# Mutating a minibinder against RpoE

The target is RpoE, the RNA polymerase sigma-24 subunit from Eubacteriaceae, or possibly one domain of it: MGINESNLIKDLKKGKNEAFELIVKEYGNKVYNLIVKMISDREDARDLTQDVFIRVYNNIDFFRGESSFYTWIYSIAVNCSKDYWRKKKEYFSLDNIREISDGENKTESTAETNELRAIIFAEIYKLDTDHREAVILRDVMGFSYSEISEILGVSQGTVKSRISRGRYKLRSCLQSLNVYEGGNKDGS

The starting binder has 63 residues: MKAFLEELRKMSPEEAREAFYDEQRELLEKIFDSLGNPEKLEEGNRAAKGLLEAVRAYDEVQQ

This is the structural model for those sequences.
Amino acid sequence: MGINESNLIKDLKKGKNEAFELIVKEYGNKVYNLIVKMISDREDARDLTQDVFIRVYNNIDFFRGESSFYTWIYSIAVNCSKDYWRKKKEYFSLDNIREISDGENKTESTAETNELRAIIFAEIYKLDTDHREAVILRDVMGFSYSEISEILGVSQGTVKSRISRGRYKLRSCLQSLNVYEGGNKDGS
Amino acid sequence: MKAFLEELRKMSPEEAREAFYDEQRELLEKIFDSLGNPEKLEEGNRAAKGLLEAVRAYDEVQQ
């Protein structure tokens, strides 16, 4: 597949639509999976996924093989997600996150546990952008430190630091939930 | 629940840290897999409860 991918990249640089279609077929769902976890909105994630591949098509001449092709594509995807959150910051609310989490299941038996899931999502999306990205890439998507270094364009030392600090901040938020749960819990 | 706490208590501080973040990763994956997927909602909910329990266990070992 490496030789096949190298030929697809050559053809894409020549403007061949068949190469582009094959790249979208290979990476489309992978990019969508990353973006939807970064932004937690399925319709907007579909739109951003399209934007990623438009950028791939328009910027393929700048790809020089300094990283793997898939980490280059994922770097574009992460940058699109950053731009999305920068714009969204004006309208961010906990209620929007709860609505997304709860709209799928409204049974009484899951109401309190849906609330906990929604709170955990909210805490993750409240992390600073650099820490949120690092935690999602490492702990949700399973990328290696080396892959994350290529995707984010930073040293592996910076990657380790962002993951460590993001994990610490997430744990601190979850500790606060445990304190309030213990102090406010009905004894039923 | 006590099993994870008891496992952590037998570990060095570095081993316990690694075990906790391995557990967090597994649970976060399940939580995120439930996003927009009703078939995985119960598993995501269990994972959310499990995450708070894991945090509680790890905090106790850190004392």

The site is mostly helical, with hydrophobic target residues such as I120, F121 and L174 among charged ones such as K37, D139 and R167. The binder meets it with helices 2 and 3 and the loop between them. All structures and outcomes here are computed, not measured. Each mutant is compared with the working design, the best binder so far.

## 1. R25Q+L28F

Does R25Q+L28F bring a predicted gain, a loss or no change? Essentially no change. On helix 2, Q25 still touches target D139 and sheds a positive charge near target R138. F28 rests against target I124, D139, V140 and L170, which leucine only grazes. The contacts don't explain the tie, and neither mutation is kept.

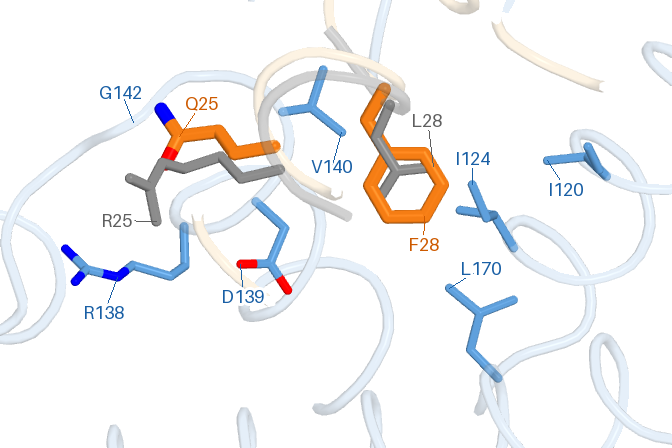
R25Q+L28F near target R138, D139 and L170, with old side chains gray, new ones orange and target residues blue. The close-ups each come from a single predicted structure, whose polar contacts are dashed; the text goes by what most predictions agree on, which may be fewer bonds.

## 2. Y21E

Should we worry that Y21E might wreck binding? No, it is predicted to enhance it. Tyrosine on helix 2 simply leans on target R167, whereas glutamate keeps that contact and adds a salt bridge, the likely source of the gain. Binder L28 also settles against target D139 and L170. This mutant becomes the working design.

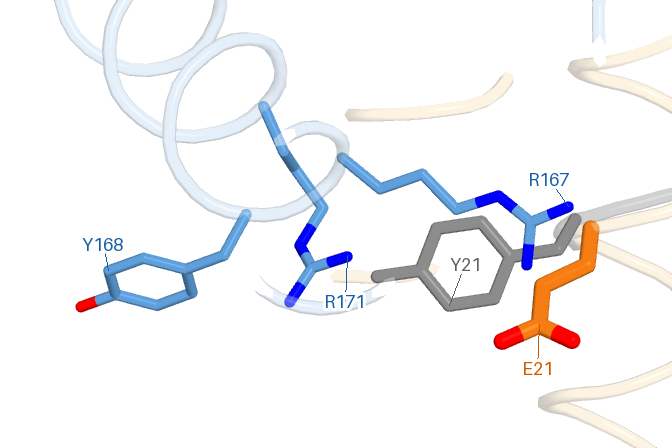
Y21E with target R167, Y168 and R171.

## 3. L28I+D59A

Is L28I+D59A expected to bind less well than the working design? Yes, far less well. Isoleucine, branched near the backbone, only brushes target D139 and L170, where leucine sits snugly. On helix 3, alanine cannot make D59's hydrogen bond to target Q175. Either loss could be responsible.

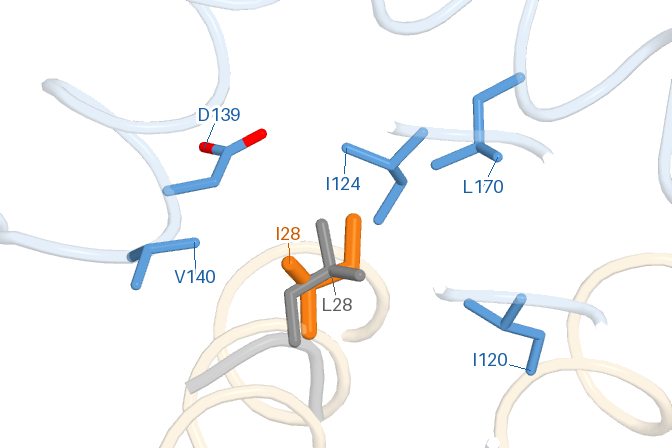
L28I with target I124, D139, V140 and L170.

## 4. L41A+L52F

Imagine changing only L41A+L52F: how would the predicted affinity compare? It is roughly the same. On helix 3, position 41 hardly meets the target either way. F52 extends leucine's contacts with target L116 and L174 to I120, L177 and N178. Small losses at binder L28 and R56 may offset this, and the working design stands.

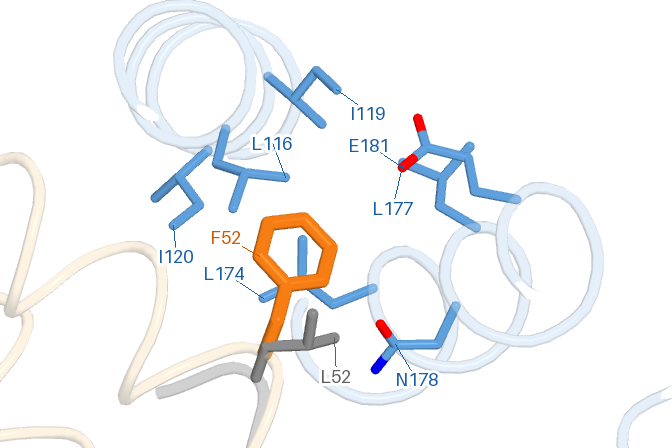
L52F among target L116, I120, L174, L177 and N178.

## 5. D33L+L52I

Gain, loss or no change from D33L+L52I? A predicted loss. Leucine on helix 2 gives up D33's salt bridge to target K37 and finds no lasting partner. I52 keeps target L174 but loses L116, and binder R56's hydrogen bond to target N178 disappears. The damage may come from either mutation.

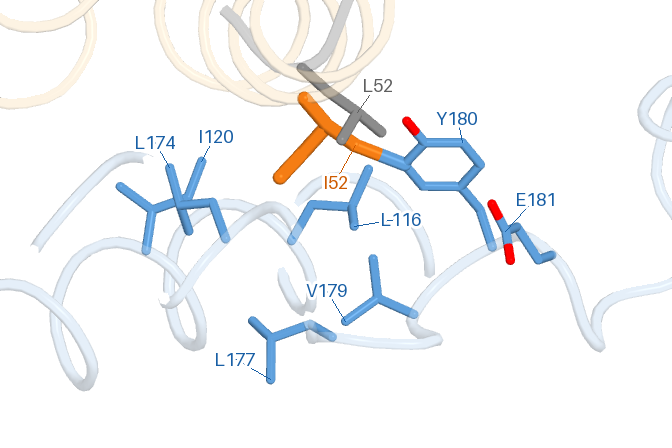
L52I with target L116, I120 and L174.

## 6. R25Y+I31L

Is there reason to fear that R25Y+I31L harms binding? Yes, binding is predicted to worsen. Y25 touches target D139 and G142 in place of R138 and D139. Further along helix 2, L31 keeps target F121 but trades I120 for R117, while binder N45 loses its hydrogen bond to that arginine. Poorer hydrophobic fit may outweigh the relief of charge repulsion.

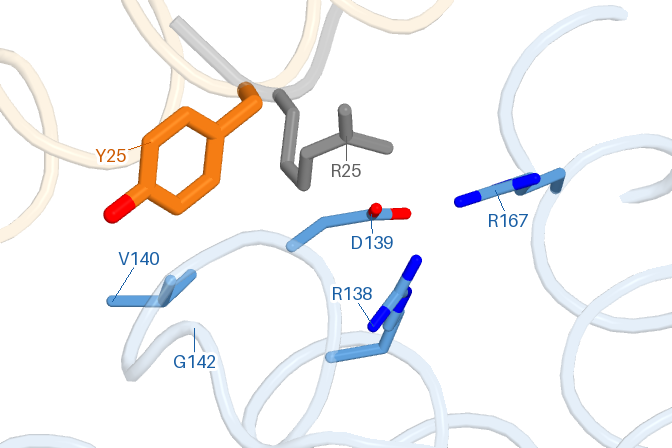
R25Y beside target R138, D139, G142 and R167.

## 7. L35A

Does the L35A mutant bind less well in the model? Yes, less well. In the loop, leucine spans target S40 and F121, but alanine reaches only F121. Nearby, binder F32 loses touch with target Y125. This lone mutation suggests that the loop needs leucine's bulk to cover the patch.

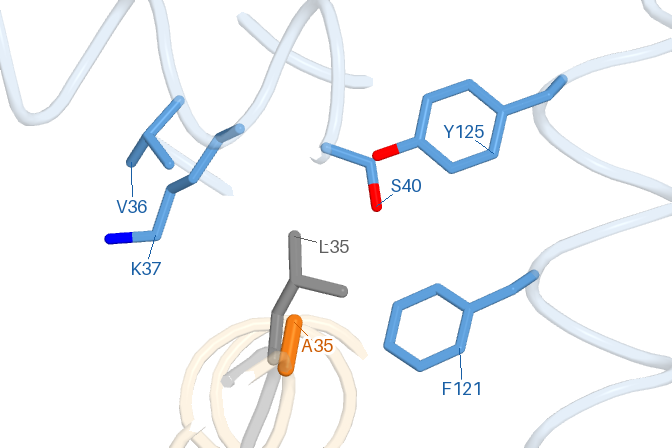
L35A with target S40, F121 and Y125.

## 8. F20Q+E29R

Suppose the binder differs only by F20Q+E29R: what happens to its computed affinity? It is much lower. On helix 2, glutamine loses the contact that F20's ring makes with target R171. R29, like glutamate, only skims target D139 and V140. Binder F32 and R56 also lose contacts, leaving no single clear cause.

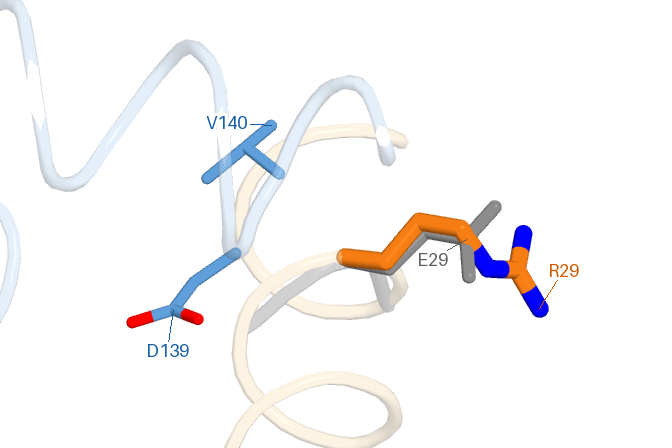
E29R near target D139 and V140.

## 9. E29Y+G36K

Is E29Y+G36K a predicted gain, a loss or neither? A large loss. Y29 remains on the fringe of the interface. In the loop, K36 hydrogen-bonds to target N33, but forfeits glycine's backbone bond to target R42 and brings a positive charge near target K37. Repulsion or a strained loop could be at work, though the tyrosine may contribute.

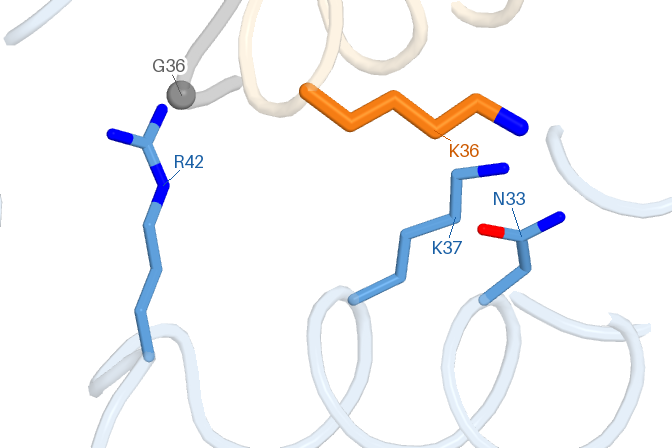
G36K with target N33, K37 and R42, the old binder laid onto the new pose.

## 10. I31D+L35E

Might I31D+L35E spoil binding? Yes, the prediction is far worse, and the binder has no reliable placement. In the working design, I31 and L35 flank target F121, also touching target I120 and S40 respectively. Charged side chains probably resist giving up their water to sit on this largely oily surface.

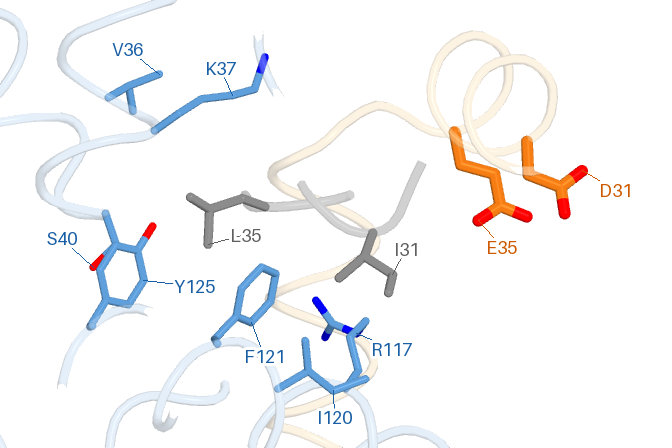
I31D+L35E near target S40, I120 and F121, the mutant laid onto the earlier design's pose.

## 11. F32E+N45W

Is F32E+N45W predicted to bind more weakly? Yes, much more weakly, with no dependable bound arrangement. On helix 2, F32 normally nestles among target K37, F121, I124, Y125 and V140, a poor home for glutamate. On helix 3, N45 hydrogen-bonds to target R117, where tryptophan may be too bulky. The two effects cannot be separated.

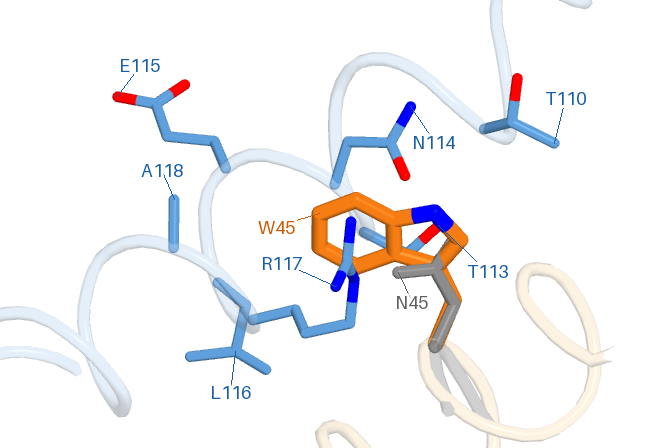
N45W near target T113, N114 and R117, the mutant laid onto the earlier design's pose.

## 12. E21Q+R56K

Picture the working design with E21Q+R56K: how does its modelled affinity compare? It is lower. Q21 hydrogen-bonds to target R167 but cannot form a salt bridge. On helix 3, K56 loses arginine's hydrogen bond to target N178 and its salt bridge to target E181. Both swaps look mild, yet each removes a charge pair.

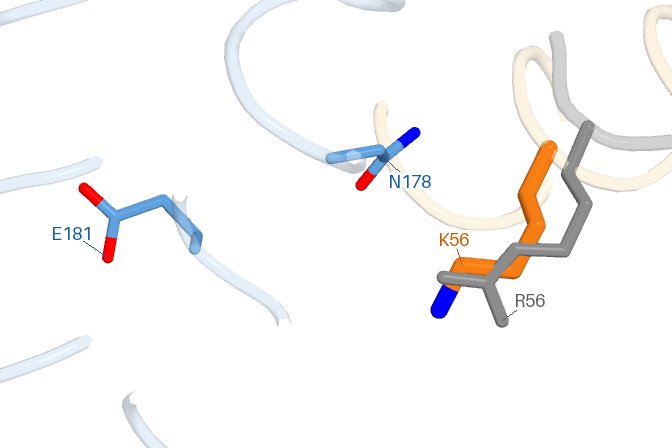
R56K with target N178 and E181.

## 13. R25D

Gain, loss or no change from R25D? A large predicted loss, with the binder's position left uncertain. R25 lies near target R138 and R167, so an acid looks attractive, but it also rests against target D139. Aspartate may repel D139, or be too short to keep a contact that arginine, glutamine and tyrosine all make.

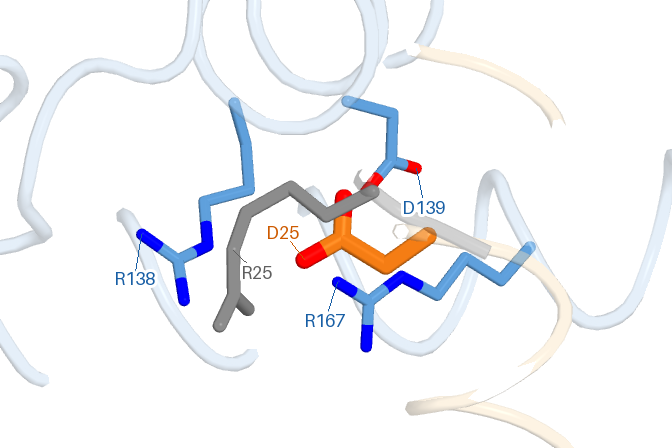
R25D with target R138, D139 and R167.

## 14. E29Q+L52K

Should we worry about E29Q+L52K damaging binding? No, binding is predicted to improve. Neutral Q29 settles against target V140, perhaps because it no longer repels target D139. K52 gives up target L174 but lies along L116, L177 and N178, hydrogen-bonds to N178 and forms a salt bridge with E181. Binder F20 slips away from target R171. Either mutation may drive the gain, and both enter the working design.

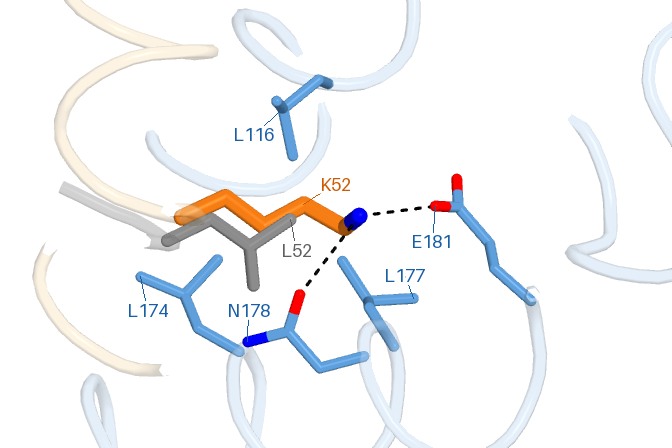
L52K with target L116, L177, N178 and E181.

## 15. F20H+N45V

Do we expect F20H+N45V to bind less well? Yes, far less well, and no trustworthy pose emerges. F20 now scarcely touches target R171, whereas N45 hydrogen-bonds to target N114 and R117. Valine cannot make those bonds, so it is the likelier cause, although F20H could matter too.

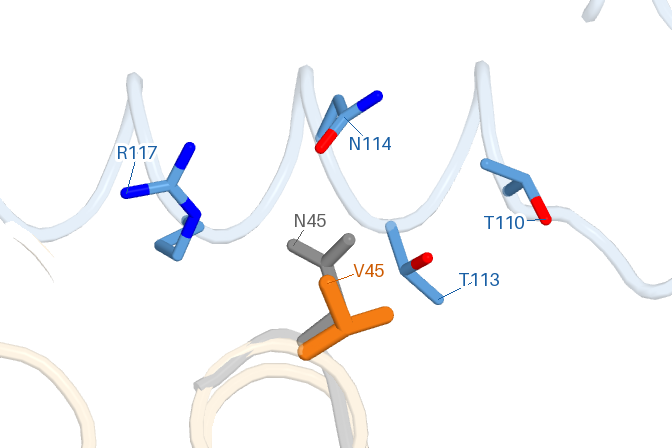
N45V near target T113, N114 and R117, the mutant laid onto the earlier design's pose.

## 16. R56S+Q62W

Imagine introducing R56S+Q62W: where would the predicted affinity stand? Much lower. Serine loses R56's hydrogen bond to target N178, probably for lack of reach. At the end of helix 3, Q62 only grazes target R171, and tryptophan finds no stable contact. Position 56 is the more obvious suspect, but is not tested alone.

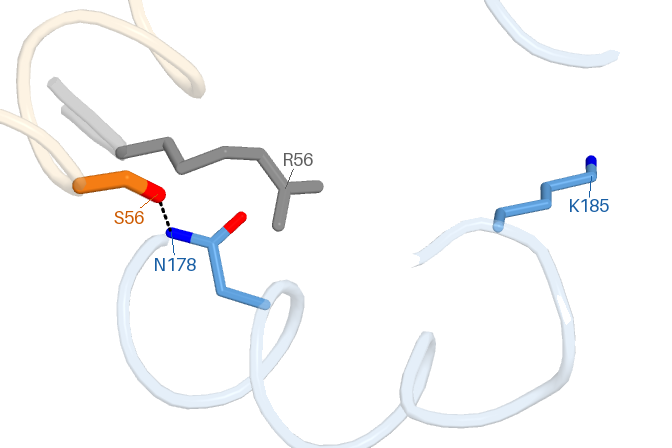
R56S with target N178 and K185.

## 17. L51W

Does L51W give a computed gain, a loss or no change? A large loss. On helix 3, leucine rests against target L174. Tryptophan also reaches target R171, but the binder shifts, and E21 and L28 lose their close fit to target R167 and L170 respectively. The large ring seems to wedge helix 2 out of place.

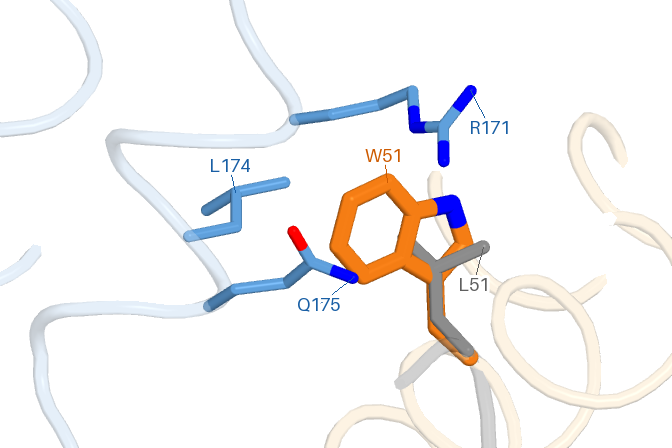
L51W with target R171, L174 and Q175, the old binder laid onto the new pose.

## What this target wants

The best design, Y21E+E29Q+L52K, is predicted to bind far better than the start, with a confidently modelled interface: MKAFLEELRKMSPEEAREAFEDEQRELLQKIFDSLGNPEKLEEGNRAAKGLKEAVRAYDEVQQ

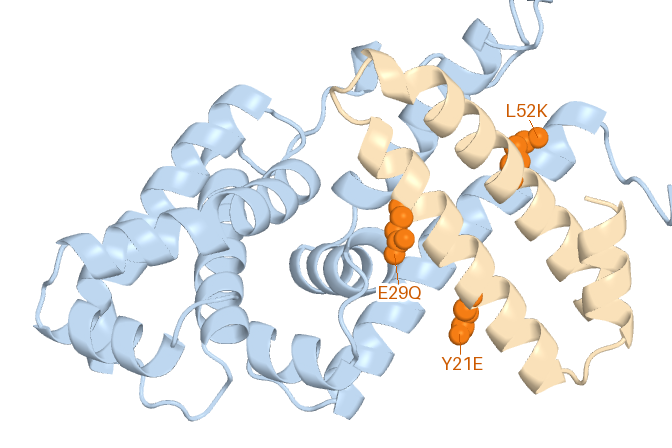
The final complex, with the target pale blue, the binder pale orange and side chains that differ from the start as orange spheres.

The predictions favor well-fitted hydrophobic side chains: binder I31, F32 and L35 around target F121, L28 against target L170, and L51 against target L174.

Around these, they favor matched polar partners. Binder E21 pairs with target R167, D33 with K37, K52 with E181, N45 with N114 and R117, R56 with N178, and D59 with R171 and Q175. They also favor neutral glutamine at binder position 29 and glycine at 36. Of these polar and loop choices, only E21 has support from a lone mutation.

The clearest things to avoid are aspartate at binder position 25, alanine at 35 and tryptophan at 51. Paired mutations also argue against acids at 31, 32 and 35, and against removing hydrogen-bonding groups along helix 3.